Antibody Fv variants against an excisionase family protein

The target is an excisionase family DNA binding protein from Sphingomonadales.

Target sequence: MKPYSTPEKLPCPAYLPVEPVSVRIPTAVKLTGLSRSTIYNLIRSGDLDTAKVGSVTLIPVDSLRRFVDSRRIKSE

Starting antibody Fv: VH: QITLKESGPTLVKPTQTLTLTCTFSGFSFTADGVIVSWIRQPPGKALEWLASIYDEDDKRYNPSLKSRLTVTKDTSKNQVVLTMTNMDPVDTATYYCARAKFNLMSYWGQGTLVTVSS VL: DIQMTQSPSSLSTSVGDRVTITCRASQDISNYVAWYQQKPGKAPKLLIYDANNLQSGVASRFSGSGSGTDFTFTISSLQPEDVATYFCQQWYSDPWTFGQGTKLEIK

Predicted complex (target, then binder):
């Protein structure tokens, strides 16, 4: 699995730029190109990691990247 | 605590449009992963999924019936509405609404029998 | 569309017997299968989800197994209240499809 792309750094800020930690489900749909229904099944099966804050479900970006990378199909 | 109830006409003539309302309580579309689905069951036959509406207004339809189906929601009234056009006697069935979370469909309404006949 | 084929279509057996019902998917659906119980005039009741997980509040005599294309639902010791129709459903992809059901009766 390839690590994340390095984010753009802010010029000399009070803190370093941070990678996104997690995303909500609509963003996960946009980022992966998978259907919402597929994301729901992957959450329920444990193939995507989740964290809950109240009623909100967060998906770690590492988990999304790892899942997509694990499904790569090599060319011939 | 979570309840769903179907309402609408029980007798419809061929070619008419069926409108069914699912009134629910104990949940809302503000929570992630909420789905309300419509499923029908002809007498003595298998269940057939018709349509689903998601918390973000995303809608999915059974492709074999898609041209005849519309699903909408009214979150202020806790209602989901199914419209099915051009009814035919083969559409006679018990119609259910059901609530799922992350596709797991745990809560079903009692169903309403809709008969299509002249 | 993913077809779910159930077997047997009906079954008559005795209280205390082990009951086994099978469901075959027309393609690999991983473990995305649910099992329902439906009594006459009632809505379906979810018993098993994701092939082998028991739904909350469901008696432990009910179980499920399988992955891929072949799935099994079991009642370890049949009780009189288990007279019903049982059916599977796939949650792999829409259209969401159901088996035709197995009508279970007691001799």
């Amino acid at each position: 699995m390839k690590p994340y792309s390095t984010p753009e750094k802010l010029p000399c800020p009070a803190y370093l730029p941070v990678e996104p930690v997690s995303v909500r489900i609509p963003t996960a749909v946009k980022l992966t190109g998978l259907s919402r229904s597929t994301i729901y099944n992957l959450i329920r099966s444990g193939d995507l990691d989740t964290a809950k804050v109240g009623s909100v479900t967060l998906i770690p970006v590492d988990s999304l990247r790892r899942f997509v990378d694990s499904r790569r199909i090599k060319s011939e | 605590q979570i309840t769903l109830k179907e309402s609408g006409p029980t007798l419809v003539k061929p070619t008419q449009t069926l409108t069914l309302t699912c009134t629910f309580s104990g949940f809302s579309f503000t929570a992630d992963g909420v789905i309300v689905s419509w499923i029908r069951q002809p007498p003595g036959k298998a269940l057939e999924w018709l349509a689903s509406i998601y918390d973000e207004d995303d809608k999915r339809y059974n492709p074999s019936l898609k041209s005849r189906l519309t699903v909408t929601k009214d979150t202020s009234k806790n209602q989901v509405v199914l419209t099915m056009t051009n009814m035919d006697p083969v559409d006679t069935a018990t119609y259910y609404c059901a609530r799922a979370k992350f596709n797991l469909m745990s809560y079903w309404g009692q169903g309403t029998l809709v008969t299509v006949s002249s | 569309d993913i077809q779910m084929t159930q077997s047997p279509s009906s079954l008559s057996t005795s209280v205390g017997d082990r009951v086994t019902i099978t469901c075959r998917a027309s393609q690999d659906i991983s473990n995305y299968v649910a099992w329902y119980q439906q009594k006459p005039g009632k809505a379906p009741k979810l018993l098993i989800y994701d092939a082998n997980n028991l739904q909350s509040g469901v008696a432990s005599r009910f179980s499920g197994s399988g992955s891929g294309t072949d799935f099994t639902f079991t009642i370890s010791s049949l009780q009189p209240e288990d007279v019903a129709t049982y059916f599977c459903q796939q949650w792999y992809s829409d259209p969401w499809t159901f088996g035709q059901g197995t009508k279970l009766e007691i001799k």

All structures and outcomes here are computed predictions that have not been tested by experiment.

The first mutant, H:Phe102Tyr, scores about level with the starting design, which remains the baseline. (H: and L: mark the antibody's heavy and light chains, each numbered sequentially; target residues have no prefix.) In CDR-H3, the phenylalanine lies against the target's helical residues Ile25, Tyr40 and Ile43, while its backbone hydrogen-bonds to Arg44. Tyrosine gives up Ile25 and gains a hydrogen bond to Thr57, and the loss and gain appear to cancel.

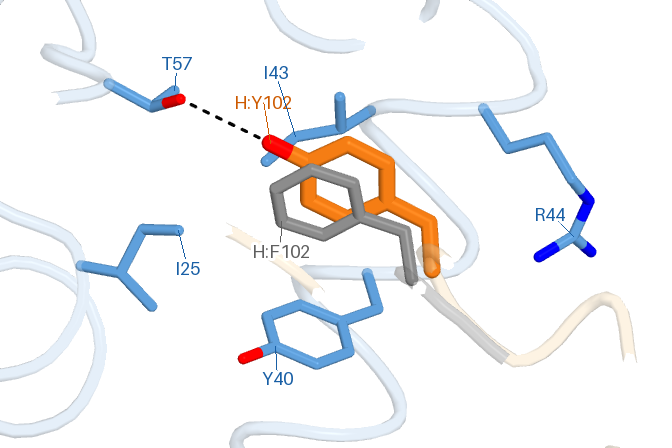
H:Phe102Tyr, with the old side chain in gray, the new one in orange, and target residues Ile25, Tyr40, Ile43, Arg44 and Thr57 in blue. In every panel, a dashed line is a polar contact in that particular model; a bond that most other predictions lack is treated as absent in the text.

Combining H:Asp55Trp with L:Trp96Tyr is expected to hurt greatly. In the baseline, the CDR-H2 aspartate forms a salt bridge with Arg36 and a hydrogen bond to Tyr40, and the CDR-L3 tryptophan rests on Ser37. The mutant cannot be placed reliably on the target. Replacing a small acid with a bulky ring is a plausible cause, but the effects of the two swaps cannot be separated.

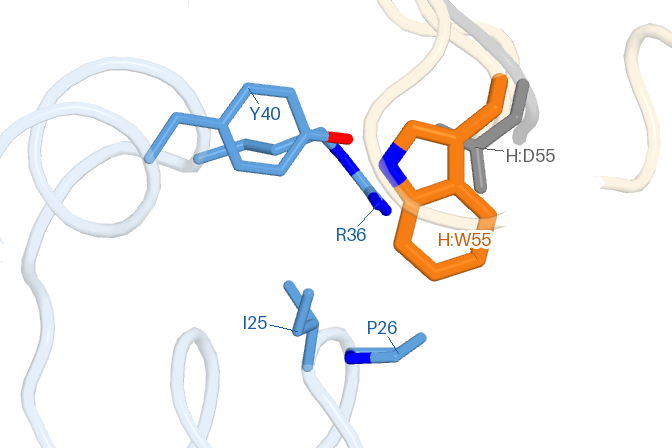
H:Asp55Trp laid onto the baseline pose, with target residues Ile25, Pro26, Arg36 and Tyr40.

H:Leu104Tyr scores far below the baseline. This CDR-H3 leucine only grazes Arg44, yet with tyrosine in its place no dependable pose emerges. So faint a contact does not explain the result; perhaps the larger ring disturbs the loop that presents H:Phe102 and H:Asn103.

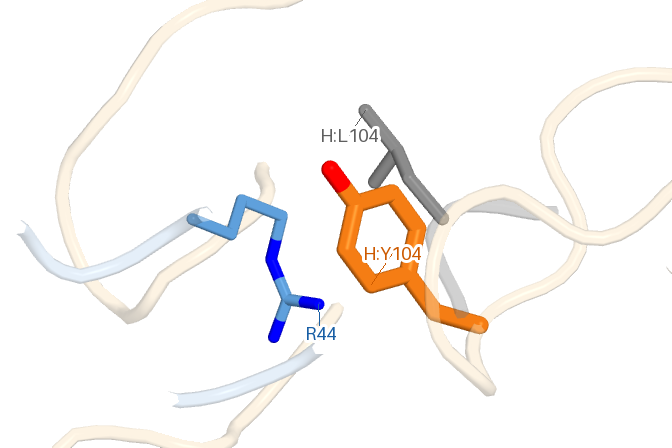
H:Leu104Tyr laid onto the baseline pose, with target residue Arg44.

With L:Trp91Asn, in CDR-L3, the modelled interface improves greatly, and this mutant becomes the baseline. Both residues hydrogen-bond to Asn41 through their backbone, so the direct contacts do not account for the gain. A small polar side chain may simply fit better than an indole beside the polar Asn41 and Arg44.

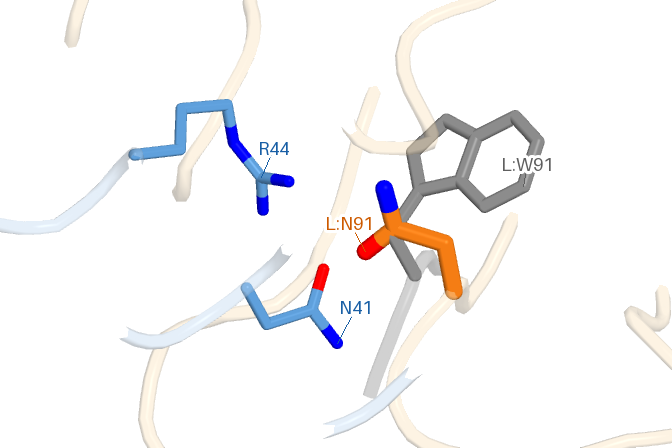
L:Trp91Asn with target residues Asn41 and Arg44.

The pair H:Asp32Ser and H:Phe102Leu comes out far behind in the prediction. In the current baseline, the CDR-H1 aspartate makes a salt bridge with Arg24, touches Ile25 and Thr57, and hydrogen-bonds to the backbone and side chain of Thr57. Serine merely rests against Thr57. The leucine still meets Tyr40 and Ile43 and also leans on Arg44, but the pose shifts, breaking the salt bridge from H:Asp55 to Arg36 and a hydrogen bond from H:Asn103 to Ser37. Lost polar anchoring probably matters, though either swap could drive the shift.

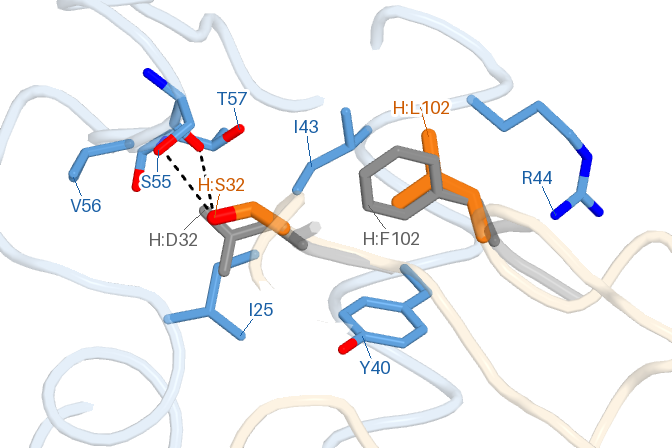
H:Phe102Leu and H:Asp32Ser with target residues including Ile25, Tyr40, Ile43, Arg44 and Thr57.

H:Ala31Glu together with L:Asn91Thr is computed to be favorable, and both swaps enter the baseline. The CDR-H1 alanine has no steady partner, whereas glutamate reaches Ser55 in a target loop. Nearby, the backbones of H:Thr30 and H:Asp32 gain hydrogen bonds to Ser55, and H:Asp32 settles against Val56. On the light chain, threonine keeps the backbone bond to Asn41 and adds a hydrogen bond to Arg44. In exchange, H:Asp32 loses Ile25 and its bond to the Thr57 side chain, and H:Asp55 loses its salt bridge with Arg36. Either swap, or both, may supply the net benefit.

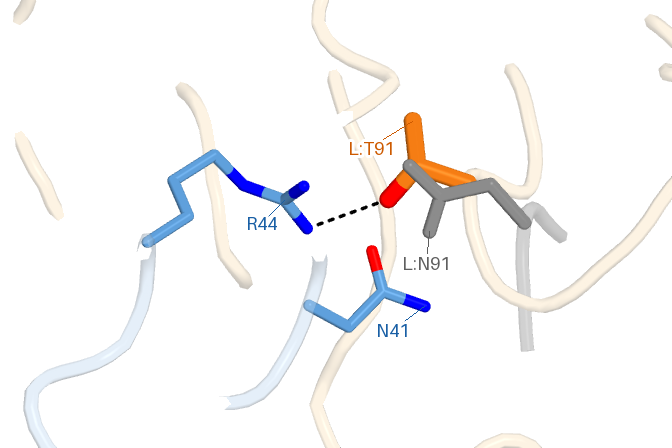
L:Asn91Thr with target residues Asn41 and Arg44.

H:Tyr54Phe leaves the prediction essentially unchanged and is not adopted. Either ring at this CDR-H2 position lies against Arg36 and Tyr40, suggesting that the aromatic surface makes the contact and the hydroxyl adds little.

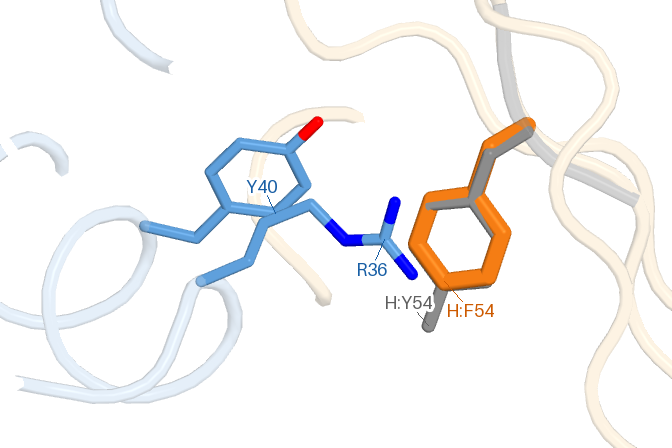
H:Tyr54Phe with target residues Arg36 and Tyr40.

When H:Phe102Tyr is paired with L:Tyr32Asn, the modelled interface deteriorates sharply. H:Tyr102 loses Ile25, this time without a compensating bond to Thr57. In CDR-L1, a ring resting on Asn41 gives way to an asparagine that only brushes Asn41 and Arg44. CDR-H1 also loses its backbone bonds to Ser55 and its contact with Val56. The disturbance thus spreads beyond the swapped sites and cannot be assigned to one of them.

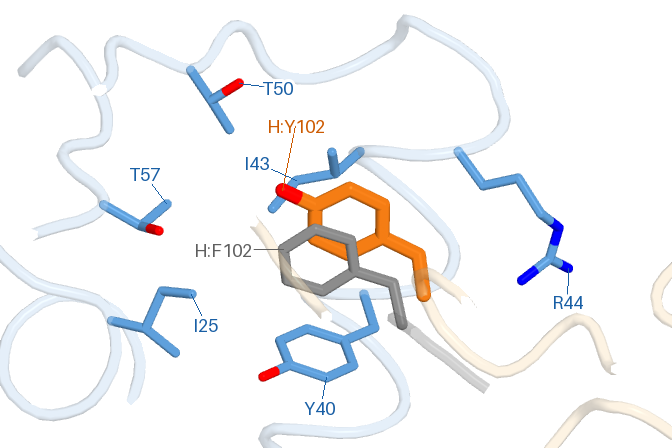
H:Phe102Tyr with target residues Ile25, Tyr40, Ile43, Arg44, Thr50 and Thr57.

The CDR-L3 mutant carrying L:Thr91Asp and L:Trp96Tyr scores far below the baseline. Locally, both swaps look attractive: aspartate turns the hydrogen bond with Arg44 into a salt bridge, and tyrosine turns a glancing contact with Ser37 into a hydrogen bond. However, L:Tyr92 loses its backbone hydrogen bonds to Ser37 and Asn41. The new side-chain contacts may come at the price of the loop's close fit against the helix.

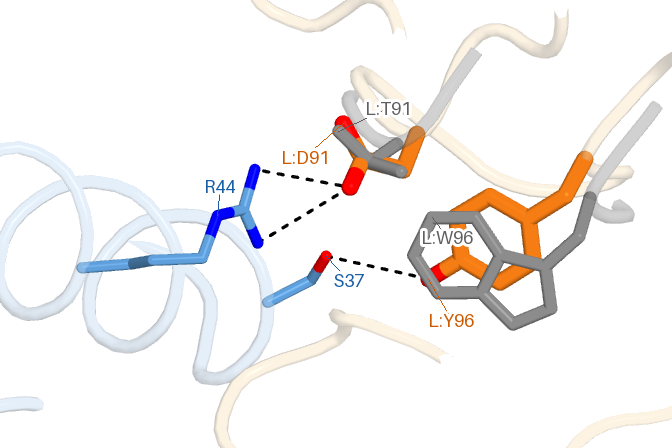
L:Thr91Asp and L:Trp96Tyr with target residues Ser37 and Arg44.

H:Glu56Asp with L:Tyr32Asn comes out ahead in the prediction, and both are carried forward. The shortened CDR-H2 acid trades a marginal contact with Pro26 for one with Arg36. L:Asn32 here keeps the tyrosine's contact with Asn41 and adds a hydrogen bond to Arg44. Meanwhile H:Asp55 loses its bond to Tyr40, and H:Arg60 approaches the similarly charged Arg36. The new bond to Arg44 may explain the gain, although neither swap is tested alone. The same asparagine makes no such bond alongside H:Tyr102, so its role seems to depend on context.

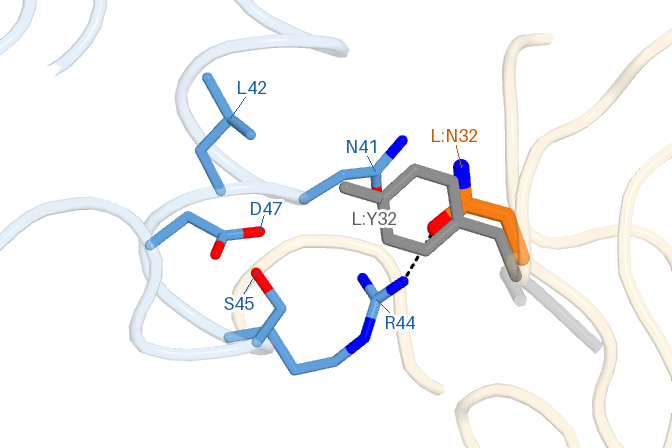
L:Tyr32Asn with target residues Asn41, Leu42, Arg44, Ser45 and Asp47.

H:Asp32Ile is computed to be strongly unfavorable. Aspartate pairs with Arg24, hydrogen-bonds to the backbones of Ser55 and Thr57, and lies against Val56 and Thr57. Isoleucine retains only packing against Thr57. H:Thr30 also lets go of Ser55, and H:Asp58 no longer rests on Arg36. A restored salt bridge from H:Asp55 to Arg36 and the retreat of H:Arg60 do not compensate. The carboxylate appears to fasten CDR-H1 to the target's strand in a way that a hydrocarbon cannot.

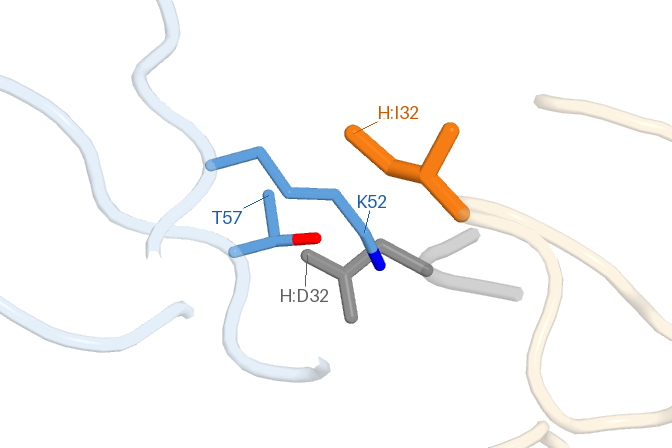
H:Asp32Ile, with the baseline antibody laid onto the new pose, beside target residues Lys52 and Thr57.

L:Thr91Ser is expected to hurt. Serine keeps the backbone bond to Asn41 but loses the hydrogen bond to Arg44. L:Asn32 switches its own bond from Arg44 to Asn41, and the L:Tyr92 backbone releases Ser37 and Asn41. Since both residues carry a hydroxyl, threonine's methyl group probably helps to orient it and steady the loop.

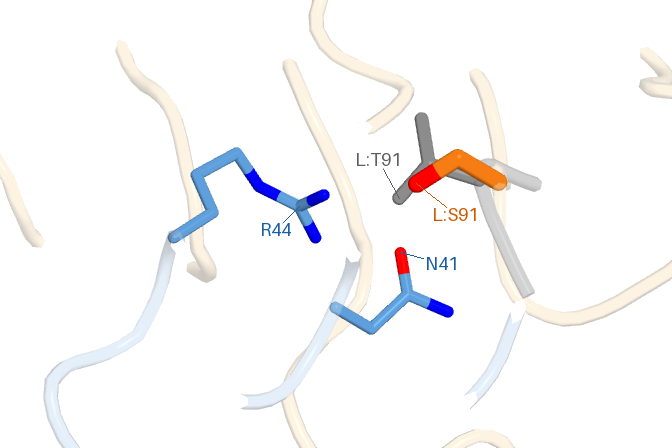
L:Thr91Ser with target residues Asn41 and Arg44.

H:Ile35Val, in CDR-H1, scores below the baseline. Isoleucine sits against the Tyr40 ring, which valine, one carbon smaller, scarcely reaches. The likely cost is looser packing around a target residue that all three heavy-chain CDRs touch.

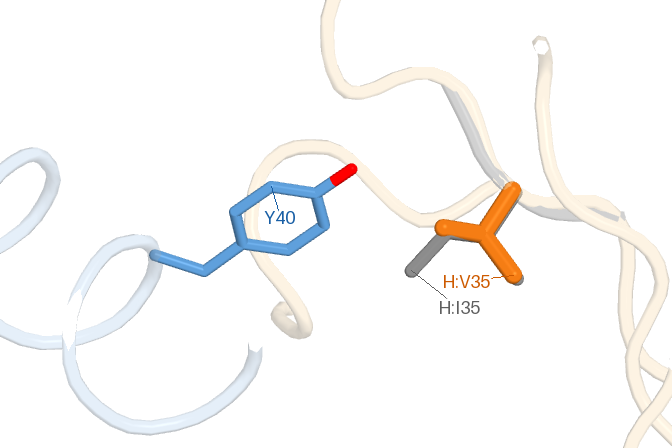
H:Ile35Val with target residue Tyr40.

With H:Gly33Asp and H:Asn103Tyr, the modelled interface deteriorates severely. The CDR-H1 glycine just skims Tyr40, while the CDR-H3 asparagine lies on that ring and hydrogen-bonds to Asn41 and to the backbone and side chain of Ser37. The mutant has no trustworthy pose, so its contacts are unknown. Both swaps add bulk near Tyr40, and either could crowd the helix.

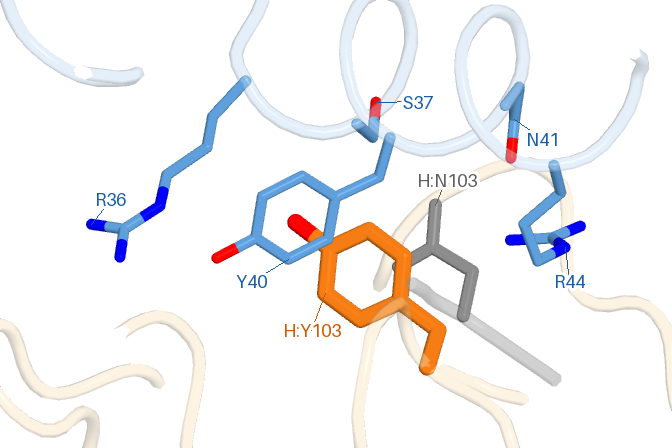
H:Asn103Tyr with target residues Arg36, Ser37, Tyr40, Asn41 and Arg44.

H:Phe102Tyr, made alone on the present baseline, comes out behind in the prediction. Phenylalanine now touches Thr57 as well as Ile25, Tyr40 and Ile43. Tyrosine hydrogen-bonds to Thr57 but forfeits the packing against both Ile25 and Thr57. A trade that is neutral in the starting design seems to become costly once the ring has a fuller nonpolar fit to lose.

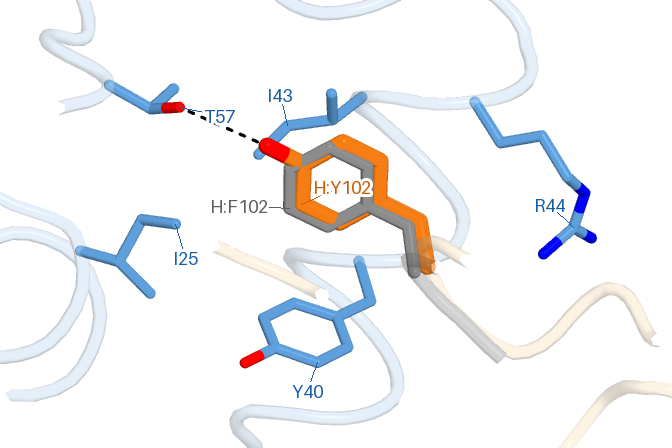
H:Phe102Tyr with target residues Ile25, Tyr40, Ile43, Arg44 and Thr57.

H:Asn103Leu is computed to be highly unfavorable. Leucine is close to asparagine in size and rests on Ser37 and Tyr40, but its side chain cannot hydrogen-bond to Ser37 or Asn41. Although L:Tyr49 gains contact with Arg44, L:Asn32 and L:Thr91 lose their bonds to that arginine, and L:Tyr92 loses its bond to Ser37. The amide may therefore help to align the light chain as well as gripping the helix itself.

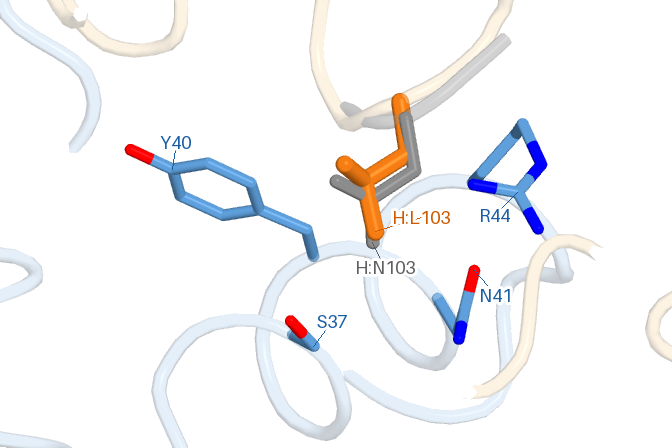
H:Asn103Leu with target residues Ser37, Tyr40, Asn41 and Arg44.

H:Asn103Met scores below the baseline. Methionine lies along Ser37, Tyr40 and Asn41 without the asparagine's hydrogen bonds. L:Asp50 no longer presses against Arg44, and the bonds from L:Thr91 to Arg44 and from L:Tyr92 to Ser37 disappear. The penalty is milder than with leucine, perhaps because an unbranched, flexible chain adapts more easily, but packing again seems a poor substitute for polar complementarity.

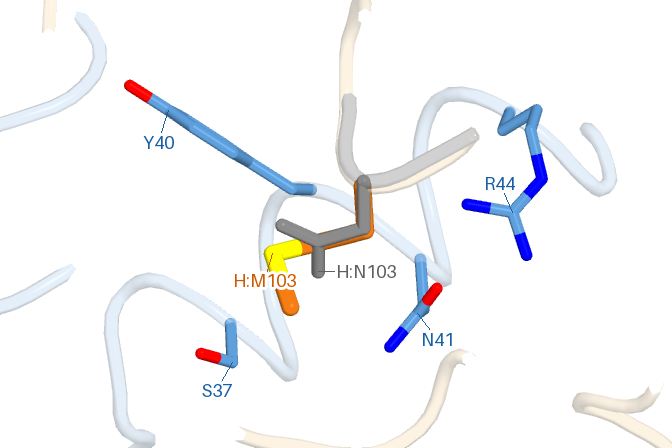
H:Asn103Met with target residues Ser37, Tyr40, Asn41 and Arg44.

The best design of the series differs from the start by H:Ala31Glu, H:Glu56Asp, L:Tyr32Asn and L:Trp91Thr. It scores far above the starting design, and its interface is predicted with confidence.

Final antibody Fv: VH: QITLKESGPTLVKPTQTLTLTCTFSGFSFTEDGVIVSWIRQPPGKALEWLASIYDDDDKRYNPSLKSRLTVTKDTSKNQVVLTMTNMDPVDTATYYCARAKFNLMSYWGQGTLVTVSS VL: DIQMTQSPSSLSTSVGDRVTITCRASQDISNNVAWYQQKPGKAPKLLIYDANNLQSGVASRFSGSGSGTDFTFTISSLQPEDVATYFCQQTYSDPWTFGQGTKLEIK

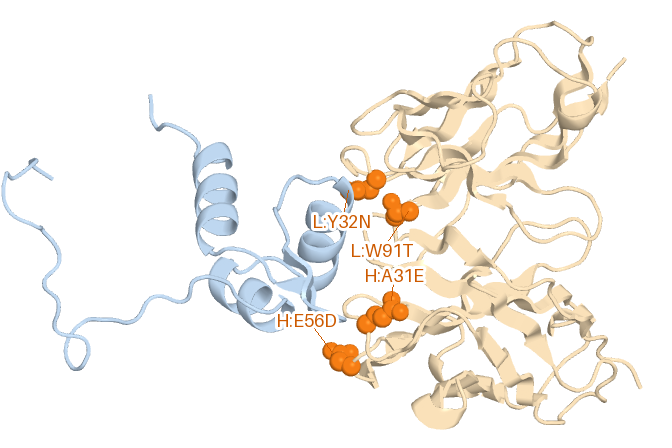
The whole final complex, with the target in pale blue, the antibody in pale orange, and the side chains that differ from the start as orange spheres.

Against this target, the predictions favor close nonpolar packing around Tyr40, bordered by well-placed polar groups. H:Phe102 covers the patch formed by Ile25, Tyr40, Ile43 and Thr57, H:Ile35 supplies the length to reach Tyr40, and either tyrosine or phenylalanine serves at H:54. Ser37 and Asn41 are best met by the amide of H:Asn103, supported by the backbone of CDR-L3. H:Asp32 provides a short acid for Arg24 and the backbone of Thr57.

Near Asn41 and Arg44, the predictions favor compact polar residues on the light chain. At L:91, asparagine far outranks tryptophan and threonine outranks serine. In the best design, L:Thr91 and L:Asn32 hydrogen-bond to Arg44 while L:Asp50 pairs with its charge. The threonine enters together with H:Glu31 and the asparagine with H:Asp56, so their separate shares of those gains remain uncertain.

The predictions disfavor hydrophobic replacements at H:32 and H:103, tyrosine at H:104 or at a well-packed H:102, and trimming H:Ile35 or L:Thr91. Tryptophan at H:55 and tyrosine at H:103 or L:96 are suspect too, though they appear only in double mutants. An added salt bridge or hydrogen bond is not in itself a sign of a better design, and it should be weighed against the packing and backbone contacts lost around it.